Biochemist: The target is the ribonuclease P protein component from Prochlorococcus marinus: MALPKDMRLKGHRTFNYIHKNSIKYHGKLMTFKVARSNPEILLSHNHTNASNNFRAAIAISKKVSKKAVDRNKIRRILQEWLITNIPKINSHKPYWLLVNLKFGDFCNDKNKLLEEFQNLMFKSRLIK

The starting nanobody, numbered sequentially along the chain, is: EVQLVESGGGLVQAGGSLRLSCVASGIDIERSVMAWYRQPPGNERDWVATIYGSLPAYADSVKGRFTVSRDNAKNTLYLQMNSLEPEDTATYYCWDYKNNIWGQGTLVTVSS

A model of the two together, with the target as the first chain:
Amino acid sequence: MALPKDMRLKGHRTFNYIHKNSIKYHGKLMTFKVARSNPEILLSHNHTNASNNFRAAIAISKKVSKKAVDRNKIRRILQEWLITNIPKINSHKPYWLLVNLKFGDFCNDKNKLLEEFQNLMFKSRLIK
Amino acid sequence: EVQLVESGGGLVQAGGSLRLSCVASGIDIERSVMAWYRQPPGNERDWVATIYGSLPAYADSVKGRFTVSRDNAKNTLYLQMNSLEPEDTATYYCWDYKNNIWGQGTLVTVSS
């Protein structure tokens, strides 16, 4: 399940903003970059109003798997976790999260993947 | 303007069932993250259920008893509540993630 449109991060400006303004949290397999939400960066020439809410993007290195189907499976697992845990993530602290998966042969080990992800969500205070 | 209107609450005996409705306007619930929350008397709002696409999620206290669903043609969110217990007594609210908008609520009272 892909993230809802209003929960997604896209675009060069968004990733540059996160690069400059994030706090980094490191795990064995992945890194979180966490920055305060800045909805003004999301505005387009069409004056689309952007909600001030939690947003995320998940980047998966080809070092994790050369097969796109495997990377998409991992991405889907993490996105579904985010969707089902919206009540825990937050209504009052709007942050943007960039997840970078860099290593591992965890394509089929959902438990190890989610354990590290949940630990980083807690360490970064994105969940209570 | 986004508006959510809950209905279907009432008085029911323990073990009974109710179906709550939330009619949405100003948003397309098919493409939205929607949720049910409840506020027991004298307590804070508690999360009950969330739905996005084909992915429902439930609080542990209601799993197996409550089902969240929607009718996209009617732009309406539902909460089917079965095997109701007195602790389910609360005002039930519909919620929209994108706009952080709540309905006015519908009261459910479960008597023993």

Structural biologist: All structures and binding effects here are computed rather than measured, and may be mistaken.

Biochemist: What do L55→Y in CDR2 and Y97→F in CDR3 do?

Structural biologist: L55 lies against the target's M1, E80, I83 and T84. Y97 touches target N53 and I86, hydrogen-bonding to N53 and the F54 backbone. This variant is expected to be a weaker binder than the start, which remains our template. Y55 keeps only M1, while F97 still packs but makes no hydrogen bonds. Either a poorly fitting ring at 55 or the missing hydroxyl at 97 could be responsible.

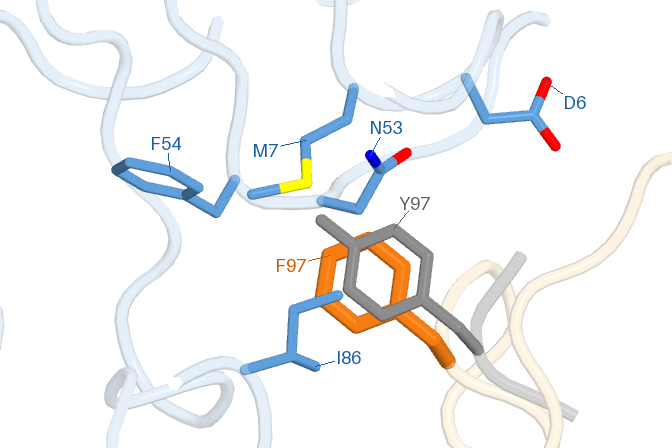
Y97→F beside target N53, F54 and I86, with the old side chain gray, the new one orange and target residues blue. Only one of the repeated predictions is pictured each time, with dashes for its possible hydrogen bonds; only those that persist from model to model count as bonds in the text.

Biochemist: How about A57→H with Y97→D?

Structural biologist: A57, in CDR2, rests on target T84, and Y97 bonds to target N53 and F54. We expect a much weaker binder, and no reliable pose emerges. Histidine may crowd T84, while aspartate would replace a ring with a negative charge near the target's acidic D6.

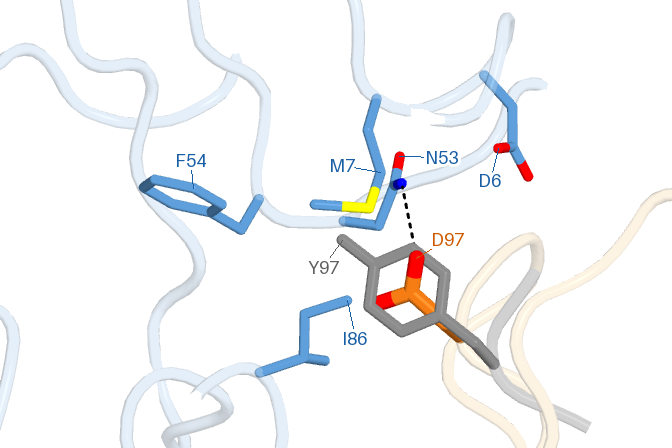
Y97→D with target D6, N53, F54 and I86.

Biochemist: And R31→K in CDR1 with P56→L in CDR2?

Structural biologist: Neither original residue touches the target consistently. The variant is expected to be a stronger binder and becomes the template. The new side chains stay out of contact too, and the binder actually loses Y97's hydrogen bond to target N53 and K98's salt bridge to target D6. The contacts don't explain the gain, though replacing proline might let CDR2 settle differently.

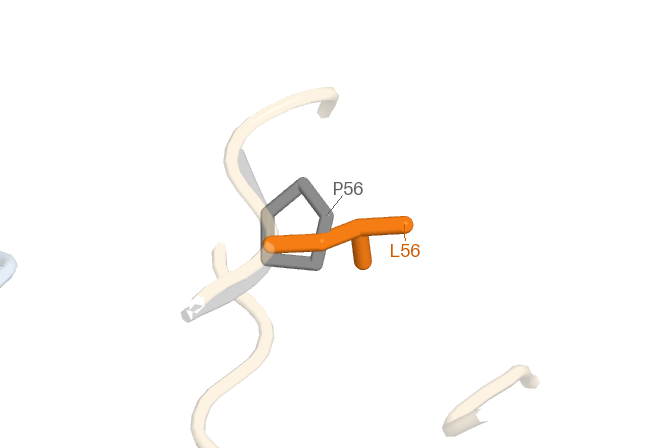
P56→L, with no target residue near enough to draw.

Biochemist: What happens with Y52→K and Y97→W?

Structural biologist: Y52, in CDR2, covers the target's M1, L3, P4 and I83. Y97 meets target M7, N53 and I86 and bonds to the F54 backbone. A much weaker binder is expected, with no dependable placement. Lysine would bring charge onto a greasy patch, and tryptophan is bulkier than tyrosine and lacks its hydroxyl, so either might spoil the fit.

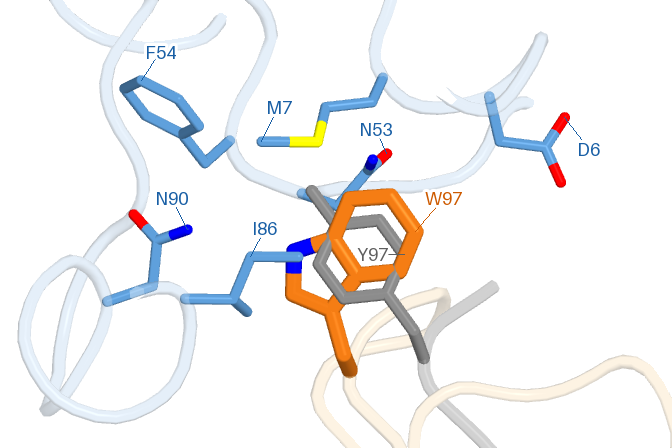
Y97→W among target D6, M7, N53, F54 and I86.

Biochemist: What about A57→G and K98→R?

Structural biologist: A57 now only grazes target T84, and K98, in CDR3, leans on target D6. The pair is expected to make a stronger binder, so both swaps enter the template. R98 forms a salt bridge with D6, and its backbone bonds to target N53. In the framework, Y37 gains packing and a hydrogen bond to the backbone of target P87, and W47 reaches target K88, although V33 loosens its hold. G57 still skims T84. Arginine's reach or glycine's small size may allow better seating.

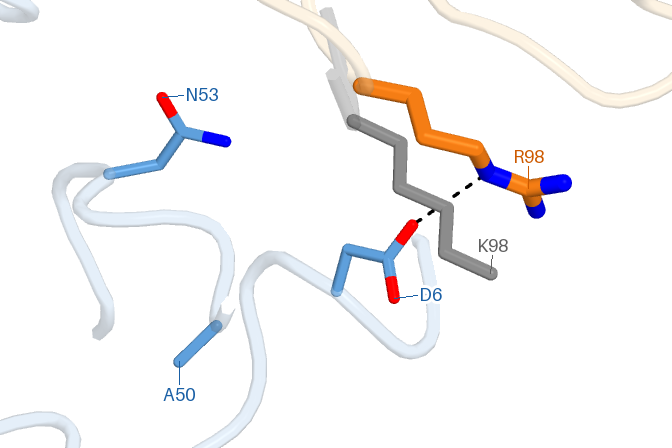
K98→R near target D6, A50 and N53.

Biochemist: How do I29→V and V33→I, both in CDR1, fare?

Structural biologist: I29 has no regular contact, while V33 brushes the target's P4, M7, I83 and I86. This one is expected to be a weaker binder. I33 packs against P4 and I83, but binder L55 loses target T84, W95 loses I86, and Y97 stops packing on D6. The extra methyl group may push its neighbours out of position.

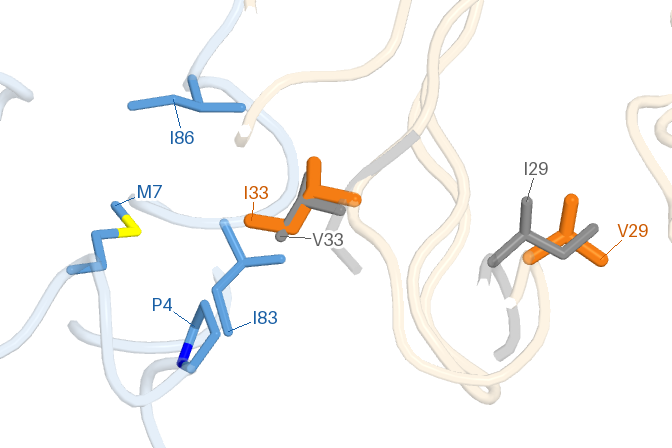
V33→I and I29→V, with target P4, M7, I83 and I86.

Biochemist: What comes of L55→Q with R98→E?

Structural biologist: L55 sits on the target's helical E80, I83 and T84, and R98 pairs with target D6. The expectation is a much weaker binder, without a credible pose. Glutamate would probably repel D6, and glutamine's polar amide may be a poor substitute for leucine against I83.

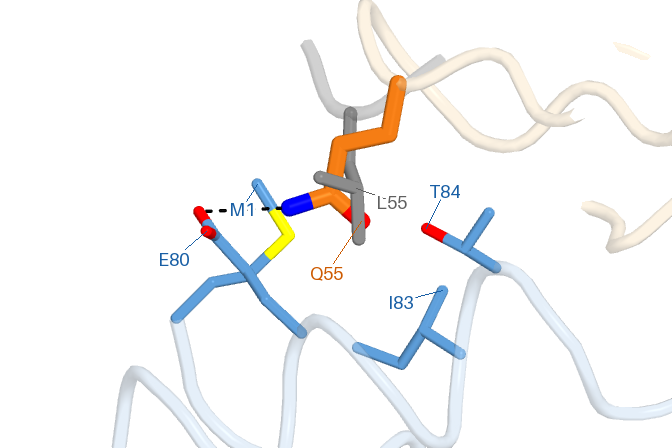
L55→Q beside target M1, E80, I83 and T84.

Biochemist: And V33→Q together with G57→Q?

Structural biologist: V33 lightly touches the nonpolar target patch around P4 and I86, and G57 just reaches target T84. The variant is expected to be a much weaker binder, and its position on the target is uncertain. Both sites may be too cramped for glutamine, whose amide would also find few partners around 33.

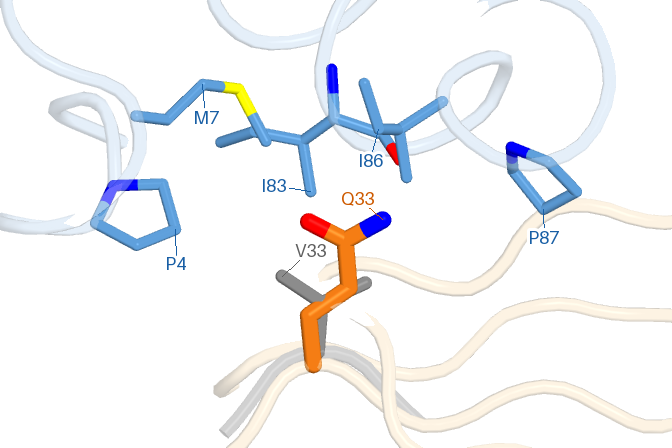
V33→Q laid onto the template's pose, with target P4, M7, I83, I86 and P87.

Biochemist: What do G53→E in CDR2 and R98→F do?

Structural biologist: The binder's G53 grazes target M1, while R98 has its salt bridge to target D6 and backbone bond to target N53. Together the swaps are expected to give a much weaker binder. E53 hardly touches M1. F98 packs against target P4 and D6 but keeps neither polar link, and neighbouring Y97 loses its own backbone bond to N53. An aromatic ring probably cannot stand in for a positive charge here, though E53 may contribute.

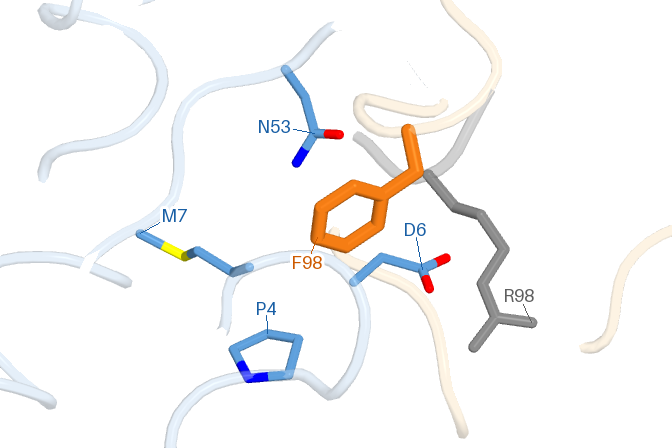
R98→F with target P4, D6, M7 and N53.

Biochemist: How about I29→V, E30→S and G53→R?

Structural biologist: I29 and E30, in CDR1, make no lasting contact, and G53 only skims target M1. We expect a stronger binder, and all three swaps join the template. V29 and S30 remain out of contact, but R53 packs against M1, and binder V33 settles onto target P4. Arginine's long hydrocarbon stem may suit methionine, although the gain can't be assigned to one swap.

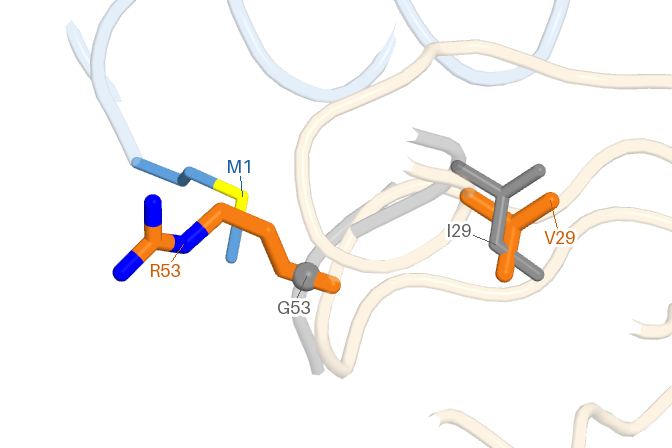
G53→R and I29→V, with target M1.

Biochemist: What about Y97→K, N99→Q and N100→Y, all in CDR3?

Structural biologist: Y97 now packs against the target's D6, M7, N53 and I86, bonding to the D6 and F54 backbones and, through its own backbone, to N53. N99 has no steady partner, and N100 brushes target N53 and S91. A much weaker binder is the expected result. K97 gains a salt bridge to D6 and keeps M7 and I86, but tyrosine's hydrogen bonds vanish, and R98 lets go of D6 and N53. Q99 and Y100 add no contacts. Charge at 97 seems a poor trade for tyrosine.

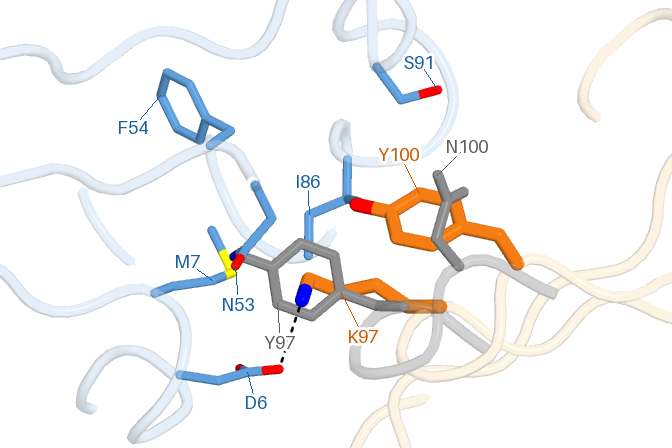
Y97→K and N100→Y, with target D6, M7, N53, I86 and S91.

Biochemist: And Y52→F, L55→Y and Y97→F together?

Structural biologist: Y52 covers target M1, P4 and I83, L55 spans target M1, E80, I83 and T84, and Y97 bonds to target D6, N53 and F54. This combination is expected to be a much weaker binder. F52 keeps the same partners. Y55 gains a hydrogen bond to T84 but drops E80, while binder T50 loses its packing and hydrogen bond to T84. F97 again makes no hydrogen bonds. That points toward 55 or 97, without separating them.

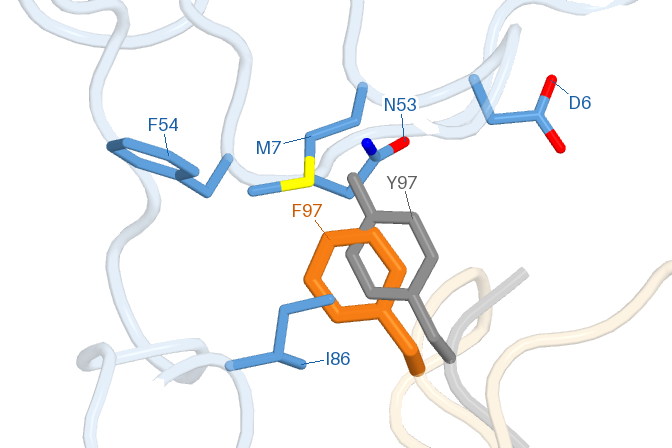
Y97→F among target D6, M7, N53, F54 and I86.

Biochemist: What happens with V33→I and, in CDR2, S54→G?

Structural biologist: V33 rests on target P4, and the binder's S54 just touches target M1. The variant is expected to be a weaker binder. G54 still grazes M1. I33 reaches target P4, I83 and I86, but W95, in CDR3, loses I86, as it does in the earlier isoleucine variant. Extra packing at 33 may come at the tryptophan's expense, though a more flexible CDR2 could also matter.

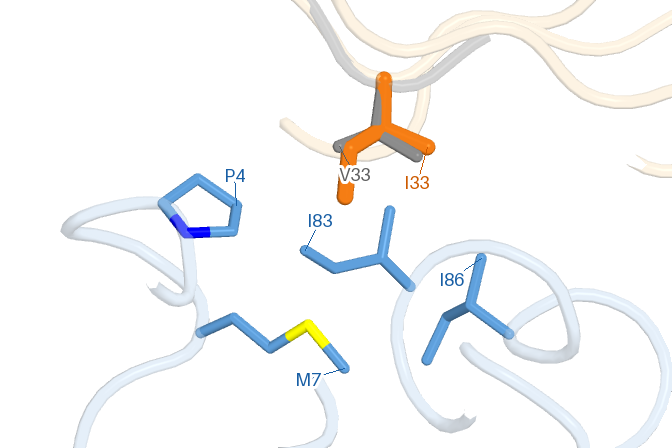
V33→I with target P4, M7, I83 and I86.

Biochemist: How does V33→I fare alongside L55→T and Y97→V?

Structural biologist: V33 touches target P4, L55 lies across target M1 and the helix around I83, and Y97 links target D6, N53 and F54. Here we expect a much weaker binder, with no trustworthy pose. Threonine and valine are short and branch close to the backbone, so they probably leave gaps, and valine cannot replace tyrosine's hydroxyl.

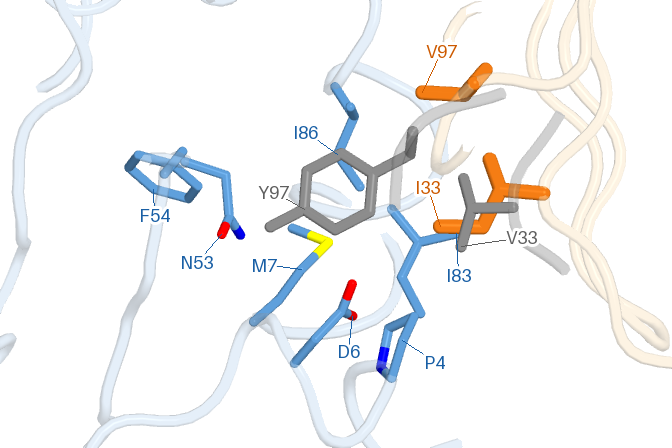
Y97→V and V33→I, with target P4, D6, N53, F54 and I86.

Biochemist: What do Y52→L and G57→A do?

Structural biologist: Y52 lies over target M1, P4 and I83, and G57 is at the edge of target T84. The pair is expected to yield a much weaker binder, and the model cannot place it reliably. Alanine at 57 is compatible with a pose in the starting design, so suspicion falls mainly on leucine, which lacks the ring's broad, flat face.

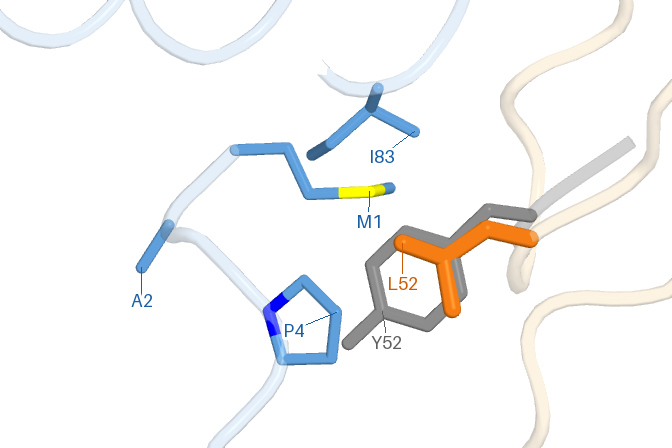
Y52→L beside target M1, A2, P4 and I83.

Biochemist: And G57→A with R98→K?

Structural biologist: G57 skims target T84, while R98 packs against target D6 and bonds through its backbone to target N53. Restoring the starting residues is expected to give a weaker binder. A57 packs on T84 and K98 makes a salt bridge to D6, but the N53 bond disappears, as do the framework contacts of Y37 with target P87 and W47 with target K88. This mirrors the forward swaps, suggesting that overall seating matters more than the salt bridge alone.

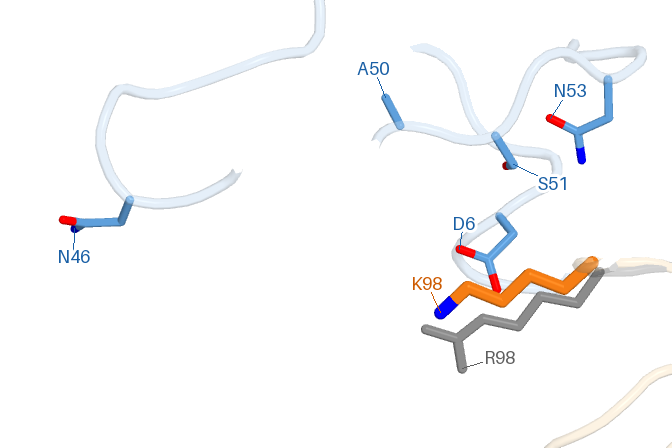
R98→K near target D6, S51 and N53.

Biochemist: What about Y97→E with N99→I?

Structural biologist: Y97 nestles among target D6, M7, N53, F54 and I86, whereas N99 has no consistent contact. The variant is expected to be a much weaker binder. E97 packs only against M7 and sits close to the like charge of D6, and I99 finds no partner. Binder V33, W95 and R98 also lose contacts. Repulsion and the missing tyrosine are the likely causes.

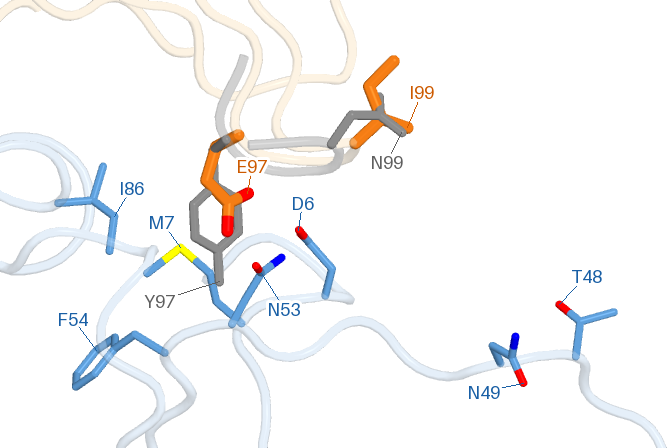
Y97→E and N99→I, with target D6, M7, N53, F54 and I86.

Biochemist: Which design comes out best overall?

Structural biologist: The template carrying I29→V, E30→S, R31→K, G53→R, P56→L, A57→G and K98→R. It is expected to be a much stronger binder than the start, though its modelled interface is only moderately certain.

Its sequence is: EVQLVESGGGLVQAGGSLRLSCVASGIDVSKSVMAWYRQPPGNERDWVATIYRSLLGYADSVKGRFTVSRDNAKNTLYLQMNSLEPEDTATYYCWDYRNNIWGQGTLVTVSS

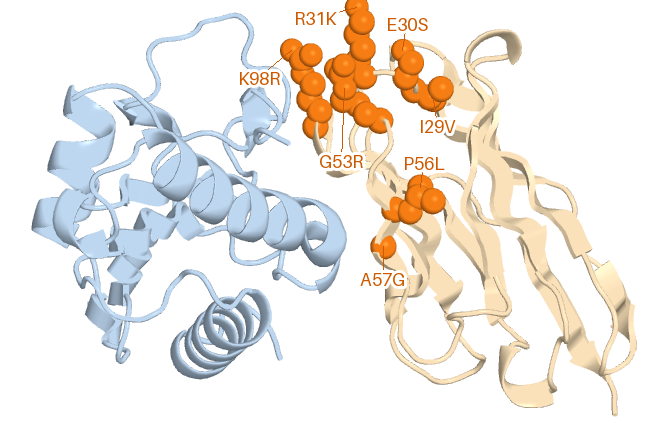
The final complex, with the target pale blue, the binder pale orange and side chains that differ from the start as orange spheres.

Biochemist: So what does this target want from a binder?

Structural biologist: The predictions favor nonpolar cover for the target's M1, P4, I83, I86 and P87, with polar partners around D6 and N53. In CDR3, that means tyrosine at 97 for both packing and hydrogen bonds, arginine at 98 beside D6, and W95 against I86. In CDR2, they favor an aromatic ring at 52, leucine at 55 and glycine at 57, with R53 on target M1 and T50 bonding to the backbone of target T84. Valine suits 33, while binder A35, Y37 and W47 surround target P87.

They argue against replacing Y97, putting acidic residues near target D6, enlarging 33 or 57, and placing polar side chains at 52 or 55. Every swap comes with others, so these individual preferences remain inferences.